Mutating an antibody Fv against a MoaD/ThiS family protein

The surface covered by the antibody comprised a charged helical face and neighbouring loops with exposed hydrophobic side chains. It belonged to a MoaD/ThiS family protein from a Gammaproteobacteria bacterium. All structures and binding outcomes here were predicted by computation, not measured.

Target: MARVFIPDHLASVTDNVREVEVMASTFRELVQKLDERFPGAAEAIMGKVAVAIDGDIIHDPFLDPLEADSEVHFLHRIEGG

Starting Fv, the initial lead: VH: EVQLVQSGAEVKKPGASVKVSCKASGYNFDFNFMYWVRQAPGQGLEWIGEIFPKYSSTNFNEKFKSRATLTVDTSTSTAYLELSSLRSEDTAVYYCARLLGGPYWGQGTLVTVSS VL: DIQMTQSPSSLSASVGDRVTITCKASQNVDDYLAWFQQKPGKAPKGLIRSASTLLSGVPSRFSGSGSGTDFTLTISSLQPEDFATYYCQQHDNGRVTFGQGTKVEIK

Predicted structure:
Amino acid sequence: MARVFIPDHLASVTDNVREVEVMASTFRELVQKLDERFPGAAEAIMGKVAVAIDGDIIHDPFLDPLEADSEVHFLHRIEGG
Amino acid sequence: EVQLVQSGAEVKKPGASVKVSCKASGYNFDFNFMYWVRQAPGQGLEWIGEIFPKYSSTNFNEKFKSRATLTVDTSTSTAYLELSSLRSEDTAVYYCARLLGGPYWGQGTLVTVSS
Amino acid sequence: DIQMTQSPSSLSASVGDRVTITCKASQNVDDYLAWFQQKPGKAPKGLIRSASTLLSGVPSRFSGSGSGTDFTLTISSLQPEDFATYYCQQHDNGRVTFGQGTKVEIK
């Protein structure tokens, strides 16, 4: 199960759930499952966030692979940098 | 308000193709999955596949993978299902849906395949 | 593929009855399960997502329970507008499958 950490700026979409476990092999699948569980999550994530997958920051993720024990953090994009 | 409006009923002969449209409004079309489901007369629901519009990224039920094509036109917020090599068992109502576990489904498009 | 088996395939019930419909998955789907109501000639209407989360506008007499492989939809006191066909649906493995449906008819 990938462990997904929800930051403050996405918390309203997840009804203040801050950590969830998701079985997914790609970021696409992860986003789809989050959207089914928390309607609106796909739009909130895919338009405005960077992601850290196992500590590696990935810009514009989509088909990026996940391991069974991956840790996923949604991050603010850094403005001005 | 979210709306999904589908194209009208079609009558086709075996071996033909059909293209069903689903025009979306009231939400960000590019960043929301669009699902396609069908229902033969008197039968249950059957998933065909889905598409993520921004990347035209598709996922299919294996049963349909060789005959179904899912596309989008993001400039008109419209999704399309094309099903080729039609057979009589493809007679069904075809639905688009924004979220399978949610309330936003198209009104359905009846496709009748008969000789 | 994940197979979804509903029980029963049909039932007859009276207004006021407690109705229970079960759905069994051939493998673990966690809580990625939804329930739908469909009346003749209409698109399906969502009732429950995530096994137990009632959708907005759905009467509280509907409830869902279960996780993993065994799921239940309950209507605590059947009303005239509840005579319909009910479907479960899983979406866990990047693929979607529906149960065969349960028709609830007036006795």

Numbering runs sequentially along each chain, following no antibody scheme. Binder residues are marked heavy or light, and unmarked residues belong to the target.

Design 1. Heavy Y35K + heavy S57Q replaced a tyrosine that hydrogen-bonded to Q32 and a CDR-H2 serine that hydrogen-bonded to R28 and touched F62. Following these mutations, predicted binding was sharply reduced. No reliable pose emerged. A lysine near R28 may have been repelled, though either mutation could have been responsible.

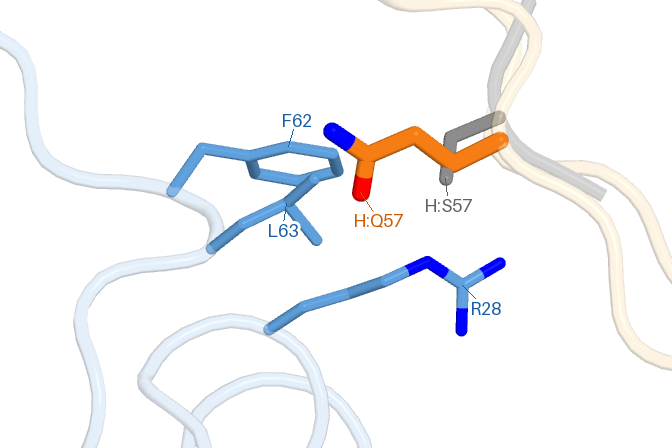
Heavy S57Q overlaid on the earlier pose near R28, F62 and L63, with the old side chain gray, the new one orange and target residues blue. Only one of the repeated predictions is pictured each time, with dashes for its possible hydrogen bonds; the description keeps to bonds found in a majority of the models.

Design 2. Heavy F31A + heavy F33N removed CDR-H1 rings that lay against E43, M46 and G47, and against R28 and Q32, respectively. With both in place, the model greatly underperformed the current lead. The complex could not be placed with confidence, plausibly because small side chains could not replace so much aromatic surface.

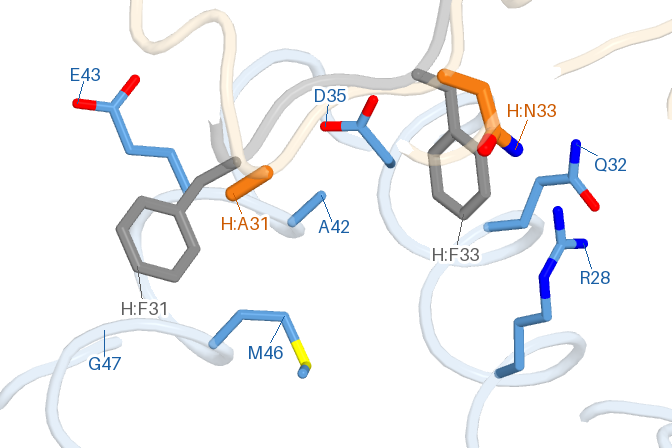
Heavy F31A + heavy F33N overlaid on the earlier pose near R28, Q32, E43, M46 and G47.

Design 3. Heavy S57V + light D92G changed the serine bonded to R28 and a CDR-L3 aspartate salt-bridged to K33. If made, these mutations were expected to leave binding far worse. The pose was uncertain. Neither new residue had a polar side chain to offer these basic partners, a likely cost.

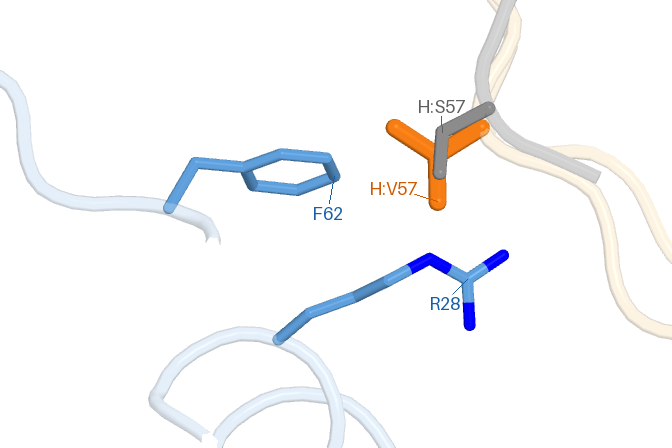
Heavy S57V overlaid on the earlier pose beside R28 and F62.

Design 4. Heavy Y35V + heavy F52M altered the hydrogen-bond partner of Q32 and a ring resting on M46 and F62. Applied to the current lead, the pair strongly disfavored predicted binding. No dependable complex resulted. Valine cannot form the hydroxyl's bond, and flexible methionine may have fitted the hydrophobic patch less well.

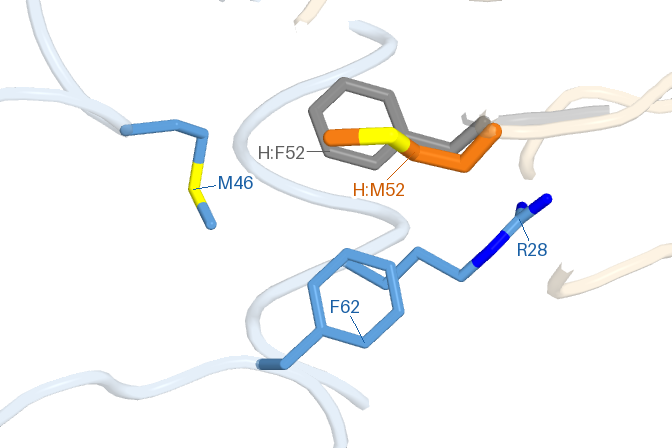
Heavy F52M overlaid on the earlier pose near R28, M46 and F62.

Design 5. Heavy E50D + heavy N59Y changed two CDR-H2 residues: a glutamate bonded to R28 and Q32, and an asparagine that grazed R28. Following the change, predicted binding was enhanced, and this became the current lead. The aspartate kept both bonds, while the tyrosine still only brushed R28. Heavy L99 gained contact with D35, and the heavy L100 backbone bonded to E36. The shorter acid may have let the interface settle closer, but neither mutation was tested alone.

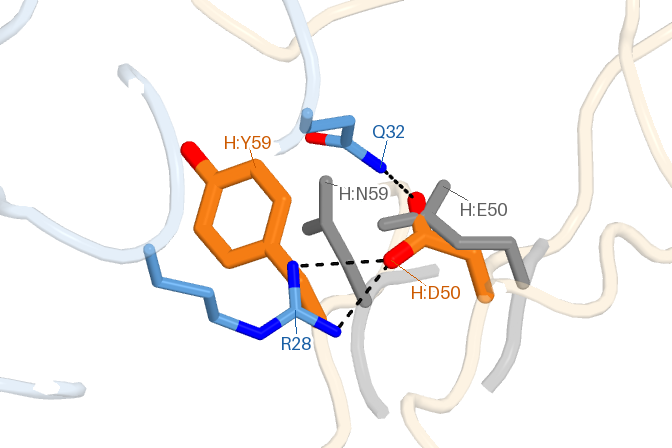
Heavy E50D + heavy N59Y beside R28 and Q32.

Design 6. Heavy Y59H + heavy G101E replaced the tyrosine skimming R28 and a CDR-H3 glycine whose backbone bonded to E36. With these in place, the binder fell far below the current lead in the prediction. Its position on the target was unresolved. An added acid near D35 and E36 could have brought both crowding and repulsion.

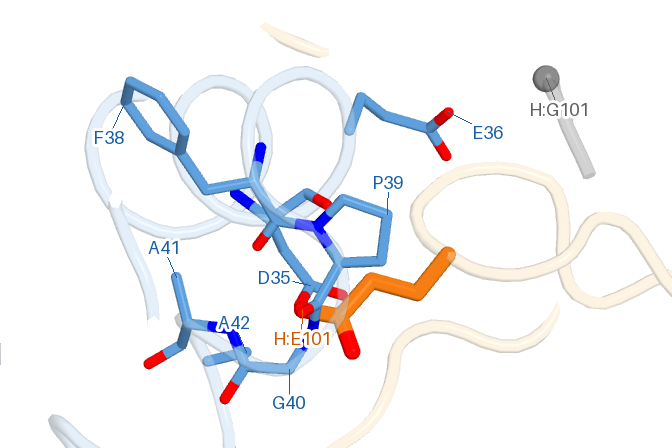
Heavy G101E overlaid on the earlier pose near D35, E36 and G40.

Design 7. Heavy K54L + heavy S57N changed a lysine with no consistent target contact and the serine touching R28 and F62. Once they were made, the Fv was expected to bind better, and both were carried forward. The leucine just reached M46 and G47, and the asparagine kept F62 but gave up the R28 bonds. Heavy Y55 gained a hydrogen bond to D60, and heavy F31 shifted from G47 to K48. This rearrangement may have outweighed the lost bonds.

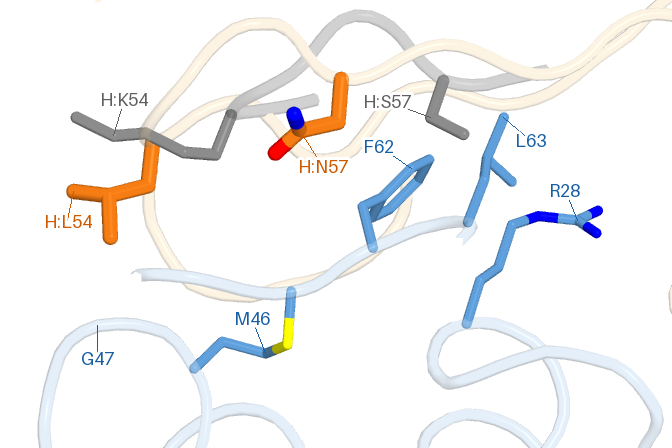
Heavy K54L + heavy S57N near R28, M46, G47 and F62.

Design 8. Heavy Y55E + heavy Y59F replaced one tyrosine that touched G47 and bonded to D60, and another that now lay against R28 and L63. Applied to the current lead, the pair was roughly binding-neutral in the model and was not kept. The phenylalanine preserved both contacts, suggesting that the hydroxyl at heavy 59 was dispensable. The glutamate sat near the like-charged D60, and the contacts did not explain why this was tolerated.

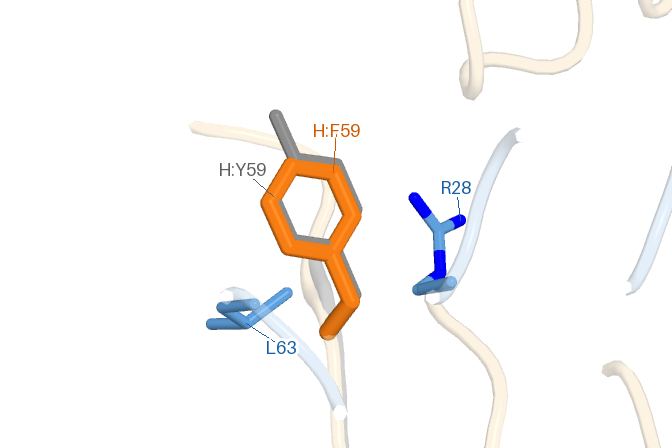
Heavy Y59F beside R28 and L63.

Design 9. Heavy F52I + light G94E changed the ring on M46 and a CDR-L3 glycine whose backbone bonded to R28. Following these mutations, computed binding dropped steeply. The isoleucine touched R28, M46 and F62, while the glutamate bonded to T26 but lay close to acidic E29. Heavy Y55 lost its D60 bond. Charge repulsion and the missing ring may have outweighed the added contacts.

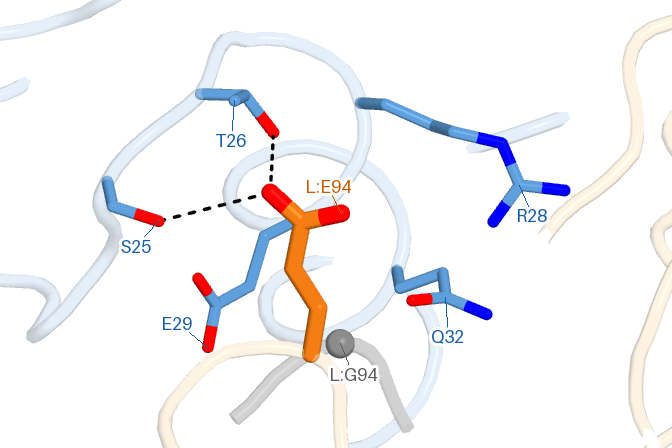
Light G94E among S25, T26, R28, E29 and Q32.

Design 10. Heavy F31V + light R49K replaced the ring against E43 and K48 and a framework arginine that held E36 by a salt bridge and a bond to its backbone. With both in place, the binder was predicted to trail the current lead badly. The valine reached only E43, and the lysine scarcely met E36. Positive charge alone apparently could not stand in for arginine's reach and bonding, though the smaller heavy 31 might also have been to blame.

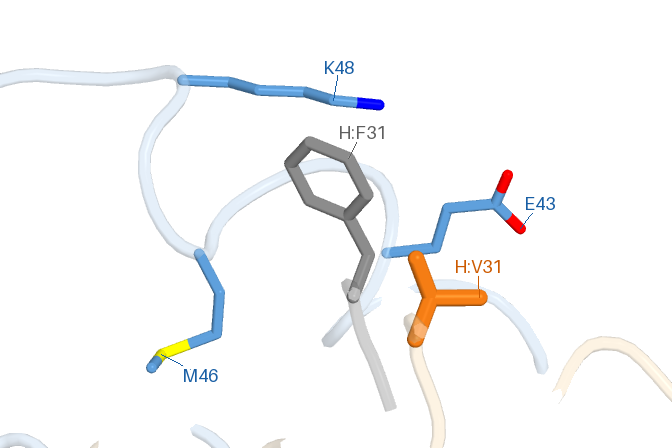
Heavy F31V near E43, M46 and K48.

Design 11. Heavy D50E + light S50T lengthened the acid bonded to R28 and Q32 and added a methyl to the CDR-L2 serine bonded to E36. If made, the pair was expected to weaken binding considerably. The glutamate kept both partners, but the threonine only grazed E36 and R37. E36 also lost its light R49 salt bridge and heavy G101 bond, despite gaining a bond to light H91. Either extra bulk could have unsettled this network.

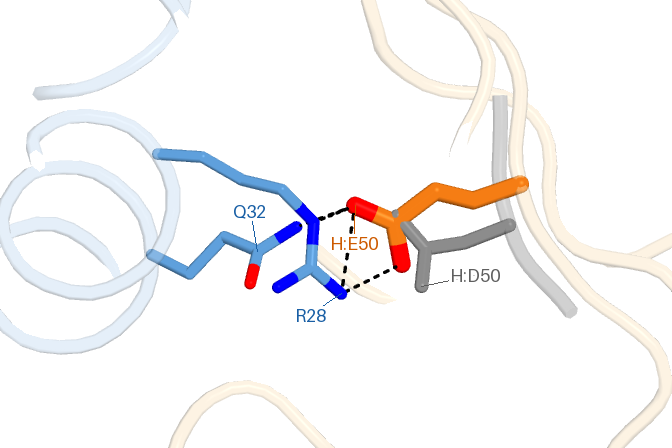
Heavy D50E beside R28 and Q32.

Design 12. Heavy Y35S + light D92W replaced the residues bonded to Q32 and K33, respectively. Applied to the current lead, they heavily disfavored predicted binding. No trustworthy pose was found. Serine was probably too short to reach Q32, and tryptophan could not supply a salt bridge.

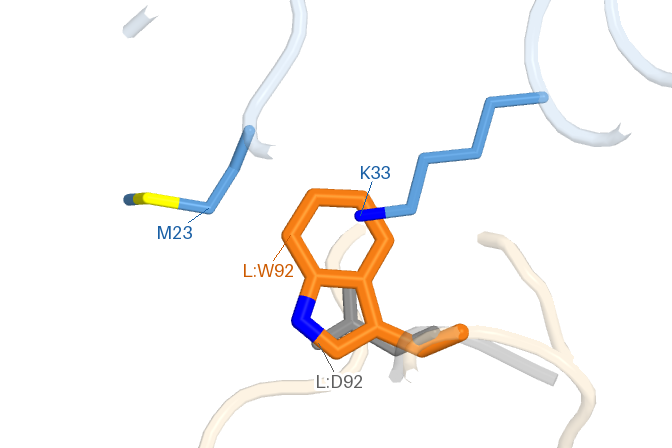
Light D92W overlaid on the earlier pose near M23 and K33.

Design 13. Heavy F31Y + heavy G101S changed the ring on E43 and K48 and the glycine bonded to E36. Following these mutations, modelled binding was enhanced, making this the current lead. The tyrosine lay against G47 and K48, and the serine hydrogen-bonded to D35 and the G40 backbone. Heavy N28 lost E43, and heavy D50 lost Q32. A small neutral donor seemed to suit this acidic spot, although the tyrosine may have shared the credit.

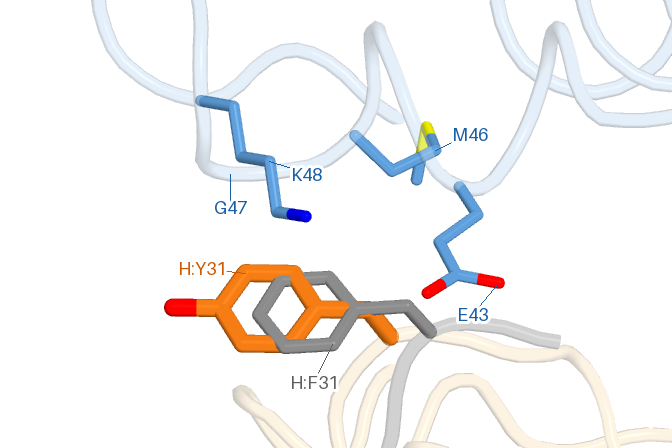
Heavy F31Y near E43, M46, G47 and K48.

Design 14. Heavy D50E + heavy N57S restored the starting residues at positions contacting R28 and F62, respectively. With them in place, the binder substantially underperformed the current lead in the model. The glutamate kept R28 and regained Q32, while the serine touched F62 without recovering its R28 bonds. The heavy Y55 bond to D60 and heavy Y31 contact with K48 vanished, suggesting a less favorable seating of the loops.

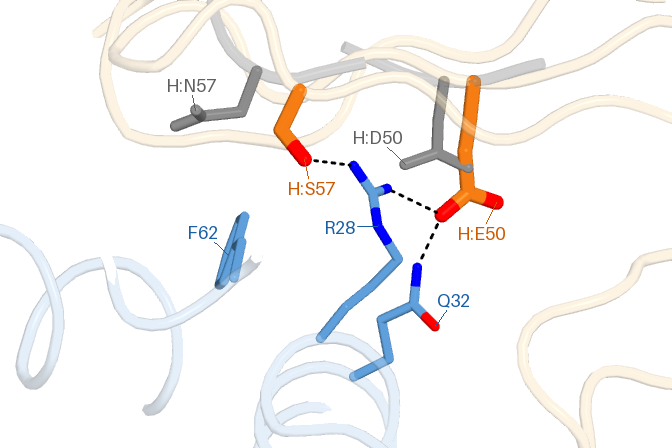
Heavy D50E + heavy N57S near R28, Q32 and F62.

Design 15. Heavy N57G + light G94W changed the asparagine on F62 and the glycine bonded to R28. When both were made, the Fv was expected to bind much worse. The new glycine hardly touched F62. The tryptophan kept the backbone bond and added contact with S25 and E29, but light R49 lost its E36 salt bridge. The added surface apparently did not repay these losses.

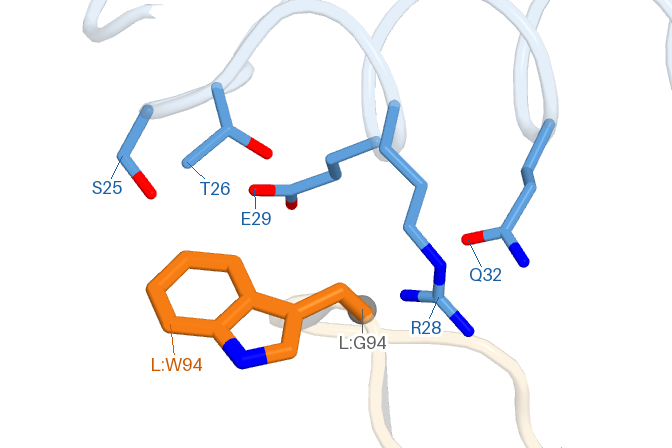
Light G94W among S25, T26, R28, E29 and Q32.

Design 16. Heavy Y55F + heavy Y59S replaced the tyrosine bonded to D60 and the one against R28 and L63. Applied to the current lead, the pair markedly disfavored computed binding. The phenylalanine touched M46, D60 and F62 without hydrogen bonding, and the serine only brushed R28. Since design 8 had tolerated losing the tyrosine at heavy 55, the missing ring at heavy 59 was the likelier cause.

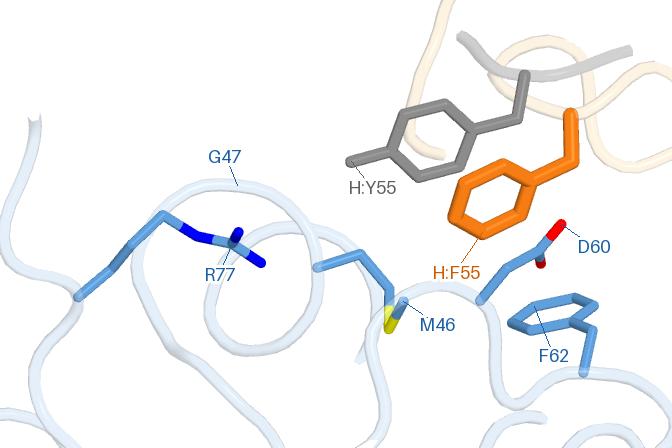
Heavy Y55F near M46, G47, D60 and F62.

Design 17. Heavy L54I + heavy Y59H changed the leucine skimming G47 and the tyrosine on R28 and L63. Following the change, predicted binding was greatly reduced. The isoleucine made no lasting contact, the histidine lost L63 and barely met R28, and heavy Y55 lost its D60 bond. The smaller, more polar ring probably covered this site poorly, though the isoleucine's effect was not separated.

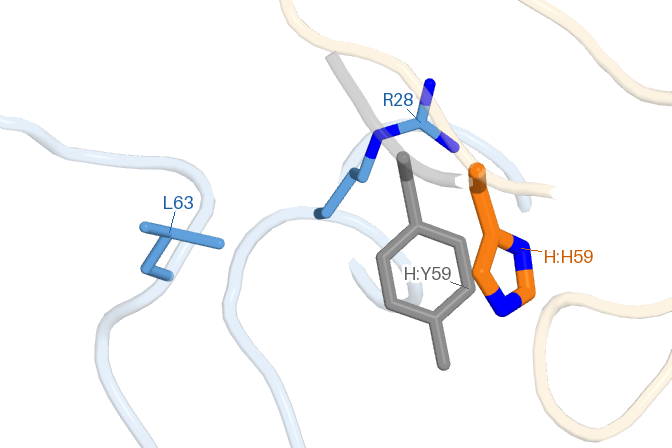
Heavy Y59H beside R28 and L63.

Design 13 was the best overall, with a confidently modelled interface and predicted binding far better than the start. It carried heavy F31Y + E50D + K54L + S57N + N59Y + G101S, with the light chain unchanged.

Final Fv: VH: EVQLVQSGAEVKKPGASVKVSCKASGYNFDYNFMYWVRQAPGQGLEWIGDIFPLYSNTYFNEKFKSRATLTVDTSTSTAYLELSSLRSEDTAVYYCARLLSGPYWGQGTLVTVSS VL: DIQMTQSPSSLSASVGDRVTITCKASQNVDDYLAWFQQKPGKAPKGLIRSASTLLSGVPSRFSGSGSGTDFTLTISSLQPEDFATYYCQQHDNGRVTFGQGTKVEIK

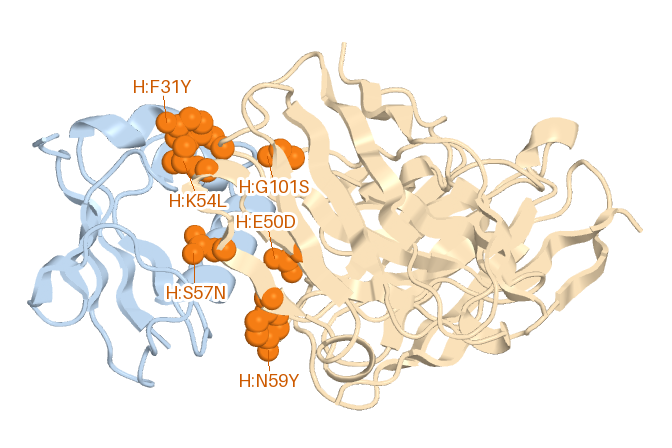
The final complex, with the target pale blue, the binder pale orange and side chains differing from the start as orange spheres.

Because mutations came in pairs, preferences at single positions remain inferences. Along the helix, the predictions favored matched polar partners: aspartate at heavy 50 for R28, tyrosine at heavy 35 for Q32, aspartate at light 92 for K33, and serine at heavy 101 for D35. Light R49, light S50 and light H91 together held E36.

They also favored aromatic rings at heavy 31, 33 and 52 over the patch spanning M46, G47, K48 and F62, asparagine at heavy 57 beside F62, and tyrosine or phenylalanine at heavy 59 against R28 and L63. Heavy 55 appeared more forgiving. The changes to avoid, on these predictions, were shrinking those rings, disturbing the partners of Q32, K33 or E36, enlarging light G94, and placing acids beside E29 or D35.